# Substitutions in a minibinder against a gamma-glutamylcyclotransferase family protein

The target was a gamma-glutamylcyclotransferase family protein from an Opitutae bacterium.

Target sequence: MTEDKYPAKVFVYGTLKRGGSNHDVMVRAGGKFLCEAKSVELRKLIVTHLPFLCDGHAPNGYQVEGEIFEIPDEHGLDKIDTLEGNGSFYQRRLDYFIELDAPNEHTAWVYYIIREMDGEPRKSF

The site consisted mostly of loops, mixing hydrophobic side chains with charged groups and accessible backbone.

Starting binder, 69 residues: QREDFGFSDELRDRVGEIAESYVEEGRPFSEALKAVDELLERRDLSNNAIAYLQGAAQEEYNQQLREAQ

Backbone model:
């Protein structure tokens, strides 16, 4: 009985967002836009040519802004995992998000960079 | 160009070549990333520089996949 694992919510803060350079991958994964959101916790987002979201509480960080999509099945989520290099480059974990324009909270998957990062935190990419 | 990271254009190009070759061989990005990590090993690079180069590999890999389709 794994049907209640899907649709899976995924919070994205970088190139998978609407208008992002890899949004086509989100579409091919069957992703459907749900809402704009921000992290409940303060997080460190380091931005170079790509956004690197660090896990762990970051007192000097931000409630990082992004978008939540619903992914219909395992095959769709596998496509996102492949893009992100899940397990080696990024690591997918569940976290908590609140909608920007409504009082709704969501538990969603998010990709954290595995490597420790330094630099000035940002609110968004 | 790369004031914050301390790596050469040659190294960045080599990272991209690894990613391209792994797409050509039909091998997954996780394997390409291991090859990149081996290339970057013992070069006294900061974590940010390594992450930048890993990101460059990801961008090239995904671009090559799109072009192959």
């Amino acid at each position: 009985m794994t049907e209640d694992k899907y649709p899976a919510k995924v919070f994205v803060y970088g190139t998978l967002k609407r208008g992002g350079s890899n949004h086509d991958v989100m579409v091919r994964a069957g992703g459907k836009f749900l809402c704009e959101a921000k992290s409940v916790e303060l997080r460190k987002l380091i931005v170079t040519h790509l956004p690197f979201l660090c896990d762990g509480h970051a007192p000097n960080g931000y409630q990082v802004e992004g978008e939540i999509f619903e992914i219909p099945d395992e095959h769709g989520l596998d496509k996102i995992d492949t893009l992100e290099g899940n397990g080696s480059f990024y690591q997918r974990r569940l976290d908590y998000f609140i909608e920007l324009d409504a009082p709704n909270e969501h538990t969603a998957w998010v990709y954290y960079i595995i490597r420790e990062m330094d630099g000035e935190p940002r609110k968004s990419f | 160009q790369r004031e914050d990271f301390g790596f050469s254009d040659e190294l960045r190009d080599r990272v991209g070549e690894i990613a391209e070759s792994y797409v050509e061989e039909g091998r997954p990005f996780s394997e390409a990333l291991k090859a990149v990590d081996e290339l970057l090993e013992r070069r006294d690079l900061s974590n940010n520089a390594i992450a930048y180069l890993q990101g460059a590999a990801q961008e090239e890999y995904n671009q090559q996949l799109r072009e192959a389709q």

The binder's third helix supplied most of the interface, meeting target H49, L50, F52, L83, F89, R115 and M117, among others. Its second helix leaned on the target loop spanning G85 to F89. All structures and binding changes here were computational predictions, not experimental observations.

Each trial modified the best design so far, called the template, which was replaced only when a variant ranked better. Residues belong to the binder unless labelled as the target's.

## Trial 1: A51F, A56I, E59Q, R66L

All four substitutions lay in helix 3. A51 had nestled against target F52 and M117, and E59 against target L50, while A56's backbone hydrogen-bonded to target H49 and R66 to target N22.

The variant ranked far worse and could not be placed reliably. Phenylalanine may have overcrowded position 51, though its effect was not isolated.

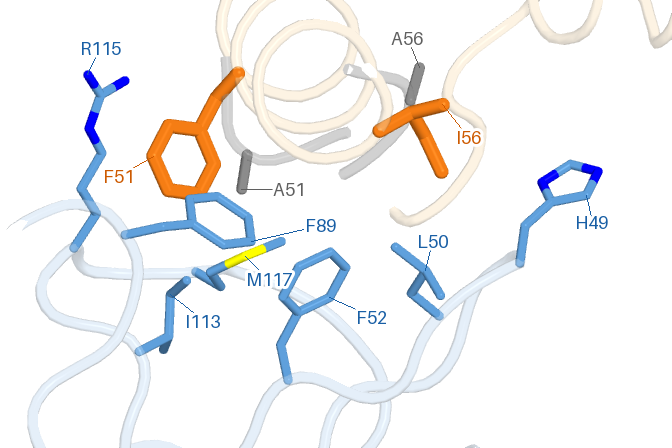
A51F and A56I near target H49, F52 and M117, with old side chains gray, new ones orange and target residues blue. These views use one predicted model apiece and draw its polar contacts as dashes; the discussion ignores those that don't recur across predictions.

## Trial 2: N48R, R66E

At opposite ends of helix 3, N48 had hydrogen-bonded to the backbone of target D118, and R66 to target N22.

Predicted binding was much weaker, with no dependable pose. Lengthening one side chain and reversing the other's charge could have disrupted both bonds.

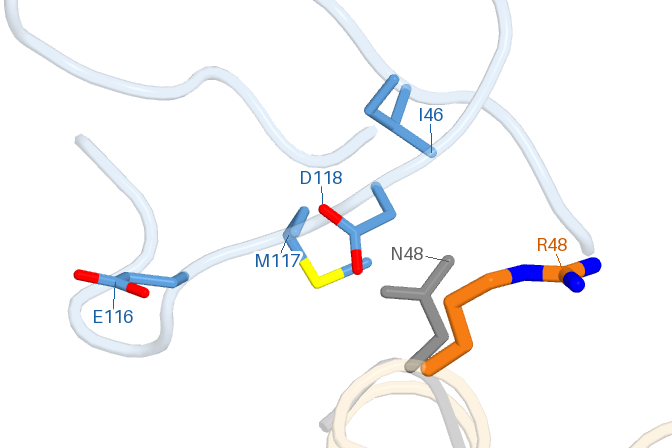
N48R laid onto the template's pose, near target M117 and D118.

## Trial 3: R27G, A56F

The loop residue R27 had no lasting target contact, while A56 bonded to target H49 through its backbone.

The modelled interface deteriorated. F56 kept that bond, but N48 stopped packing against target D118. Either a more flexible loop or the added ring might have shifted the binder.

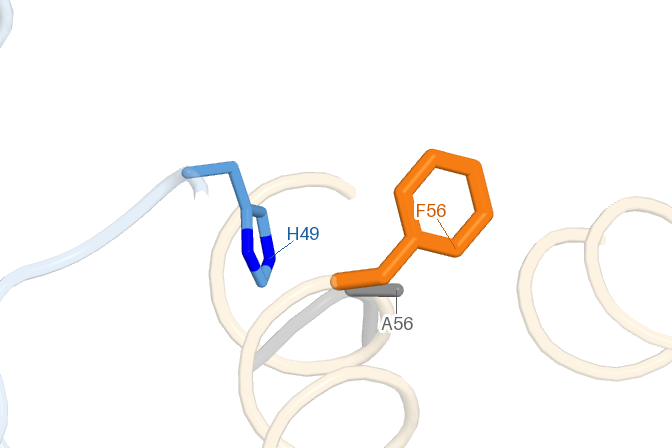
A56F beside target H49.

## Trial 4: F29R, N48S, A56E, E59F

In helix 2, F29 had rested on target G85 and F89. N48, A56 and E59 met target D118, H49 and L50, respectively.

These substitutions were predicted to impair binding severely. The binder's position became uncertain, so contacts could not explain the result, although losing aromatic packing was a plausible contributor.

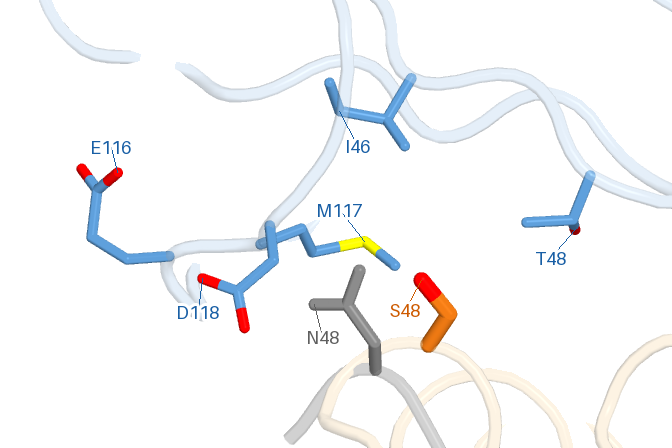
N48S near target I46, M117 and D118.

## Trial 5: F29Y, N47G, Q58F, R66F

F29 and Q58 had both touched target F89. Along helix 3, N47 hydrogen-bonded to target R115, Q58 to the backbone of target L83, and R66 to target N22.

The modelled interface deteriorated sharply, leaving no trustworthy arrangement. Glycine and phenylalanine cannot make those side-chain hydrogen bonds, which probably mattered.

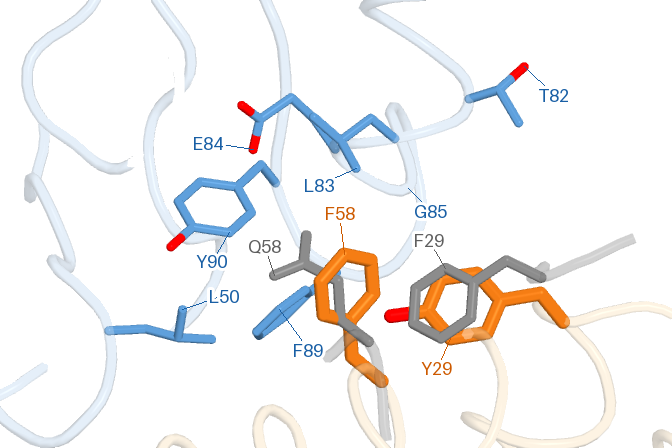
Q58F and F29Y near target L83, G85 and F89.

## Trial 6: F29K

Lysine replaced the ring that had covered target G85 and F89.

This variant was predicted to bind more weakly. K29 hydrogen-bonded to the backbone of target T82 and L83, but L33 left target F89, N62 left target L83, and N47 lost its bond to target R115. The new polar contacts apparently could not make up for the phenyl ring's fit.

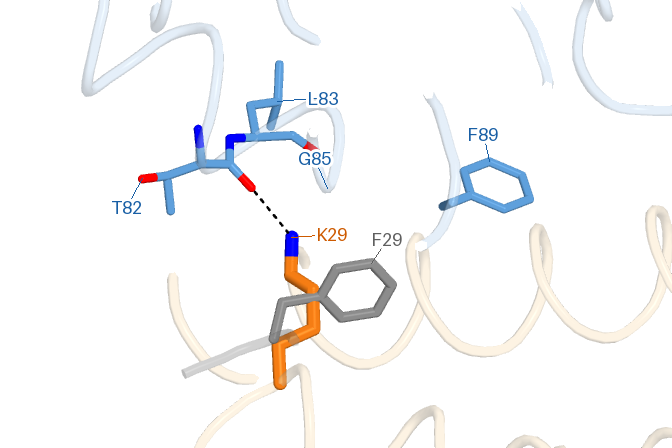
F29K with target T82, L83, G85 and F89.

## Trial 7: N48R, Y52K, E59Q, R66K

In helix 3, Y52 had lain against target T48 and H49. N48, E59 and R66 contacted target D118, L50 and N22, respectively.

The combination ranked far worse, and its placement was unresolved. Removing the tyrosine's broad surface may have hurt, as may N48R, shared with trial 2.

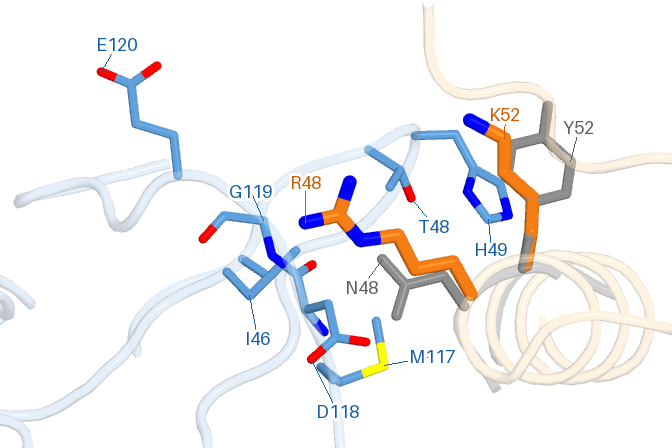
N48R and Y52K laid onto the template's pose, near target T48, H49 and D118.

## Trial 8: F5Y, L33S, N47Q, Q54W

The loop residue F5 had touched target T48, and L33 in helix 2 touched target S88 and F89. N47 engaged target R115, while Q54 leaned on target F89.

Binding was predicted to be far weaker, and no convincing complex emerged. Serine may have provided too little packing around target F89, or tryptophan too much bulk.

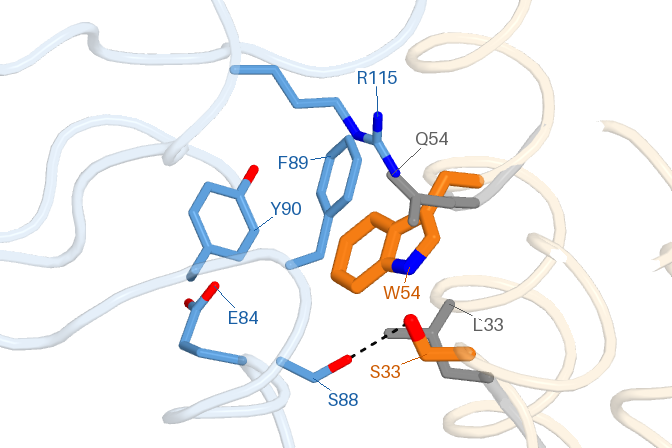
Q54W and L33S near target S88, F89 and R115.

## Trial 9: F29W

A larger aromatic replaced the phenylalanine lying against target G85 and F89.

The design ranked worse and lacked a reliable pose. Together with F29K, this suggested that the spot suited phenylalanine's particular size and shape, and that aromatic character alone was insufficient.

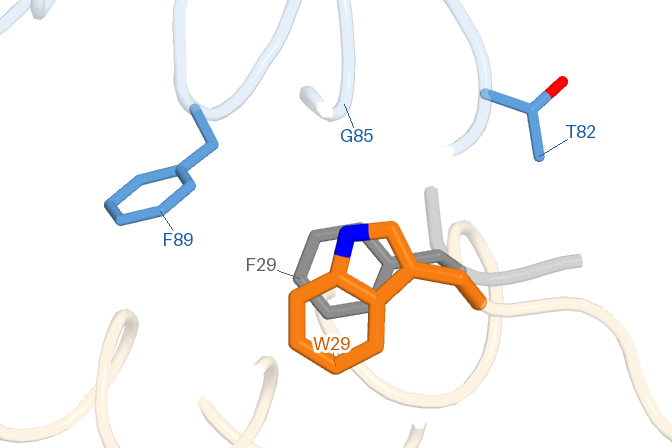
F29W beside target T82, G85 and F89.

## Trial 10: L33R, N48V

L33 had packed against target S88 and F89, and N48 had bonded to the target's D118 backbone.

The modelled interface deteriorated greatly, and new contacts could not be assigned. Arginine put charge at a hydrophobic contact and valine removed a hydrogen-bonding amide, so either could have been responsible.

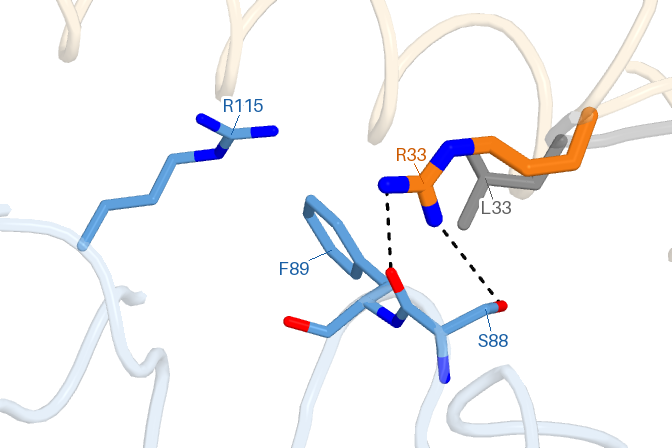
L33R near target S88, F89 and R115.

## Trial 11: F5Q, L33T, N48V, R66Y

F5 had packed against target T48, and L33 against target S88 and F89. N48 and R66 supplied hydrogen bonds to target D118 and N22.

This set ranked far worse, without a settled binding geometry. The cost may have been spread over both packing and polar contacts.

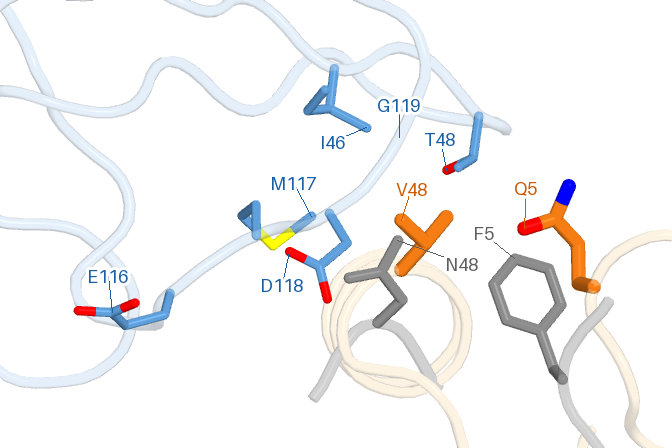
N48V and F5Q near target T48, M117 and D118.

## Trial 12: N47R, Q58E

Two neutral amides became charged. N47 had bonded to target R115, and Q58 to the target's L83 backbone.

The pair was predicted to impair binding greatly. No pose was credible, but repulsion between R47 and target R115 was one possible cause, and loss of Q58's hydrogen-bond donor another.

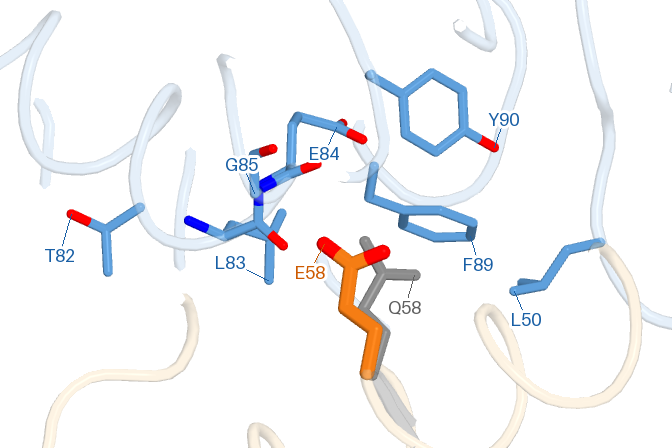
Q58E laid onto the template's pose, near target L83, E84 and F89.

## Trial 13: N47D, A51G

Early in helix 3, N47 had contacted target R115, while A51's methyl group met target F52 and M117.

Much weaker binding was predicted, with the binder's orientation unclear. Aspartate might have paired with the target arginine, but glycine removes packing and tends to destabilize helices. Their effects could not be separated.

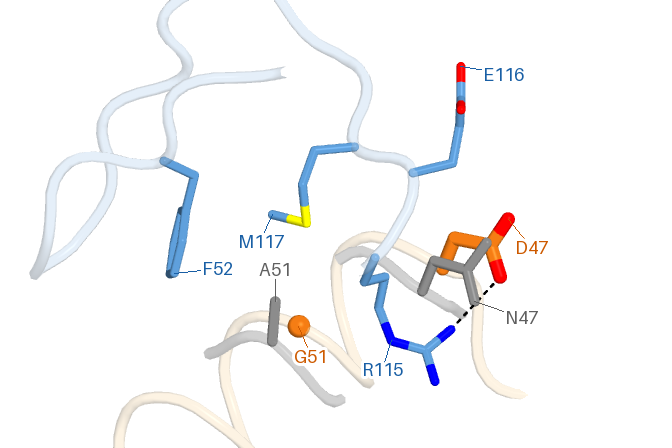
A51G and N47D near target F52, R115 and M117.

## Trial 14: Q58E

Here Q58, which had bonded to the target's L83 backbone and touched target F89, was changed alone.

The modelled interface deteriorated. E58 still touched target F89 but lost the bond and sat near the negative target E84. N47 gained a bond to the target's E116 backbone, while F29 and N48 lost packing against target G85 and D118, respectively. Charge repulsion and the missing donor were the likely causes.

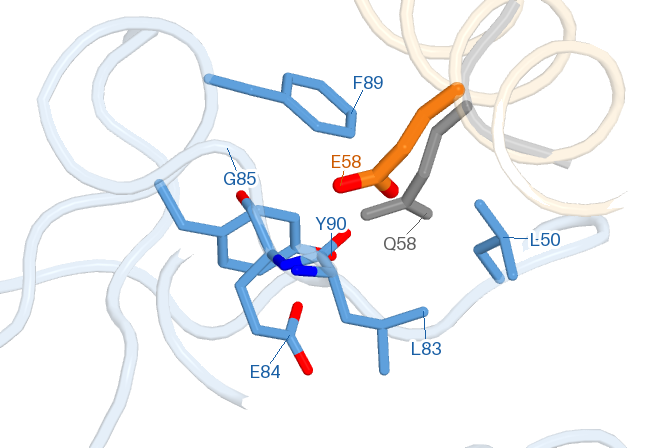
Q58E beside target L83, E84 and F89.

## Trial 15: S30K, A56F, A57L, E59Q

S30 in helix 2 had only grazed target S88. In helix 3, A56's backbone bonded to target H49, A57 had no persistent target contact, and E59 lay against target L50.

The variant ranked better and became the template. The substituted positions kept much the same contacts. Elsewhere, hydrogen bonds appeared from N47 to the target's E116 backbone, Q58 to target E84, and R66 to the target's S21 backbone. L33 and N48 lost packing against target S88 and D118, respectively.

A less negative binder may have suited the site's acidic residues, or the helices may have settled differently. No single substitution could be credited, and A56F and E59Q had both appeared in poorer variants.

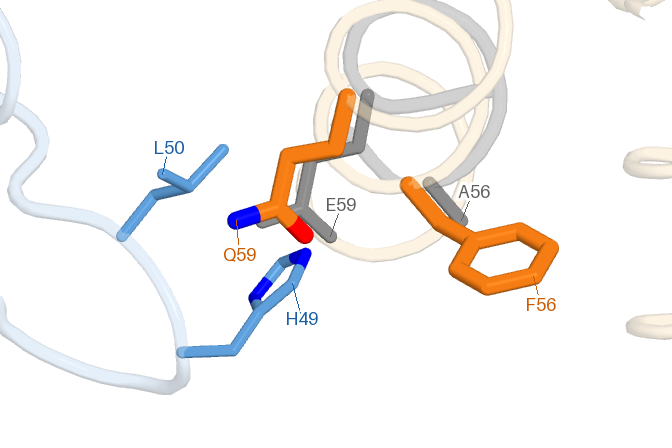
E59Q and A56F beside target H49 and L50.

## Trial 16: F5Y, Q54F

In the new template, F5 had rested on target T48 and Q54 on target F89.

The pair was predicted to bind far more weakly and gave no well-defined complex. A rigid ring at position 54 may have fitted poorly beside target F89.

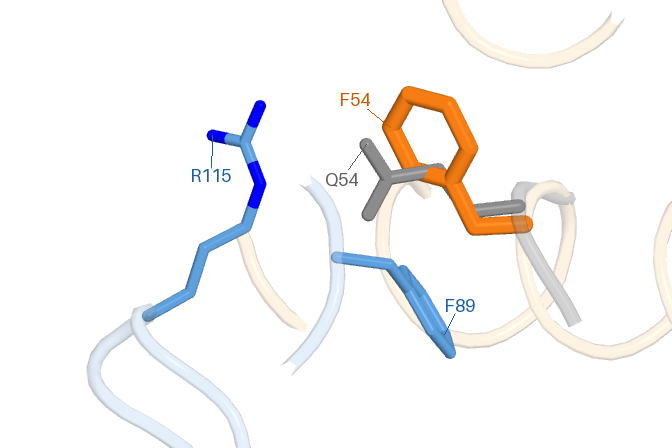
Q54F near target F89 and R115.

## Trial 17: F5Y, Y61F

F5, which had packed against target T48, again became tyrosine. Y61 in helix 3, with no regular target partner, lost its hydroxyl.

The modelled interface improved, and both substitutions were carried forward. Y5 only brushed target T48 and F61 made no steady contact, but F29 gained packing against target L83, suggesting an indirect benefit. Tolerance of F5Y here also pointed to Q54F as the likelier problem in trial 16.

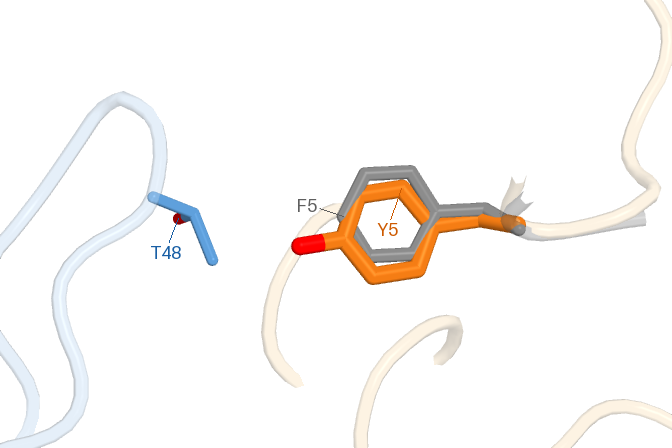
F5Y beside target T48.

## Trial 18: R12L

R12 sat in helix 1 and had no sustained contact with the target.

Leucine was predicted to improve binding and joined the template. L12 also stayed off the interface, while N47 regained packing against target R115. Better packing within the binder was conceivable, but the contacts did not establish a cause.

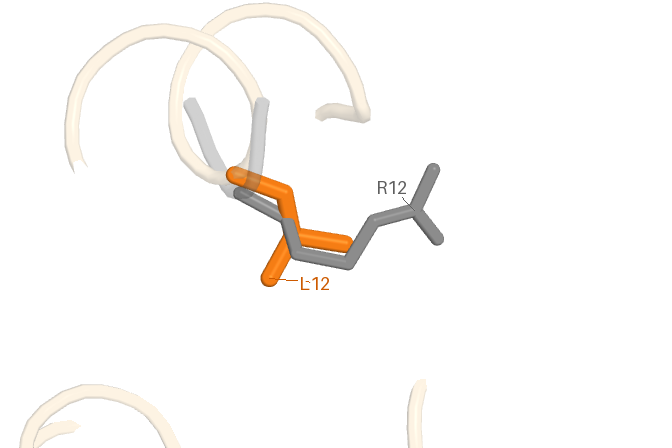
R12L, with no target residue close enough to be drawn.

## Trial 19: N47T, A51V, Q54Y, G55F

N47 had bonded to target R115 and E116, A51 touched target F52 and M117, and Q54 touched target F89. G55 lightly contacted target H49, L50 and F89.

The variant ranked far worse and had no dependable placement, so the template stood. Added bulk along this closely fitted face probably kept helix 3 from seating.

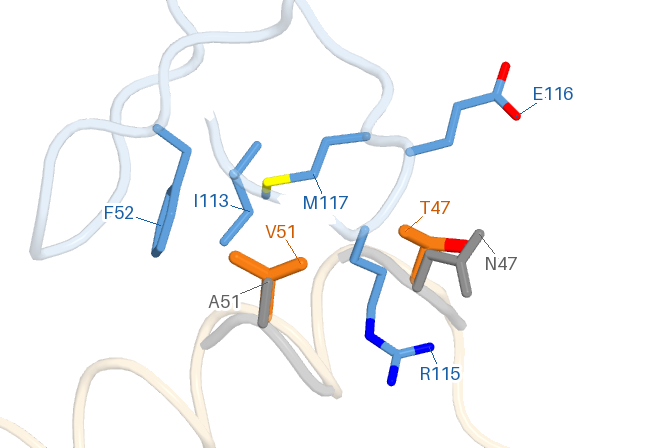
A51V and N47T laid onto the template's pose, near target F52, R115 and M117.

## The final design and what the target wants

The best design came from trial 18 and ranked far better than the start. It carried F5Y, R12L, S30K, A56F, A57L, E59Q and Y61F.

Final sequence: QREDYGFSDELLDRVGEIAESYVEEGRPFKEALKAVDELLERRDLSNNAIAYLQGFLQQEFNQQLREAQ

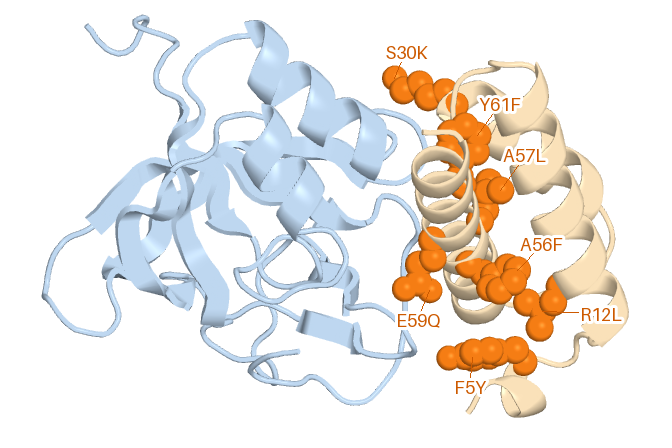
The final complex, with the target pale blue, the binder pale orange and side chains that differ from the start as orange spheres.

Its interface was predicted with confidence. K30 now packed against target G85 and bonded to the target's N86 backbone, N62 bonded to target N22, and R66 formed a salt bridge with target D24.

The predictions favored keeping hydrophobic F29 and L33 against target F89, a small A51 against target F52 and M117, and aromatic Y52 against target T48 and H49. They also favored hydrogen-bonding side chains along helix 3: N47 and N48 for the target's R115 to D118 loop, neutral Q58 for target L83 and E84, and positive R66 near target N22 and D24. Of these preferences, only F29 and Q58 were supported by single substitutions, with the rest inferred from contacts and combined changes.

The predictions argued against lysine or tryptophan at position 29, negative charge at 58 and, less certainly, bulky side chains at 51, 54 and 55. They favored preserving the central contacts while adjusting residues around and away from the interface.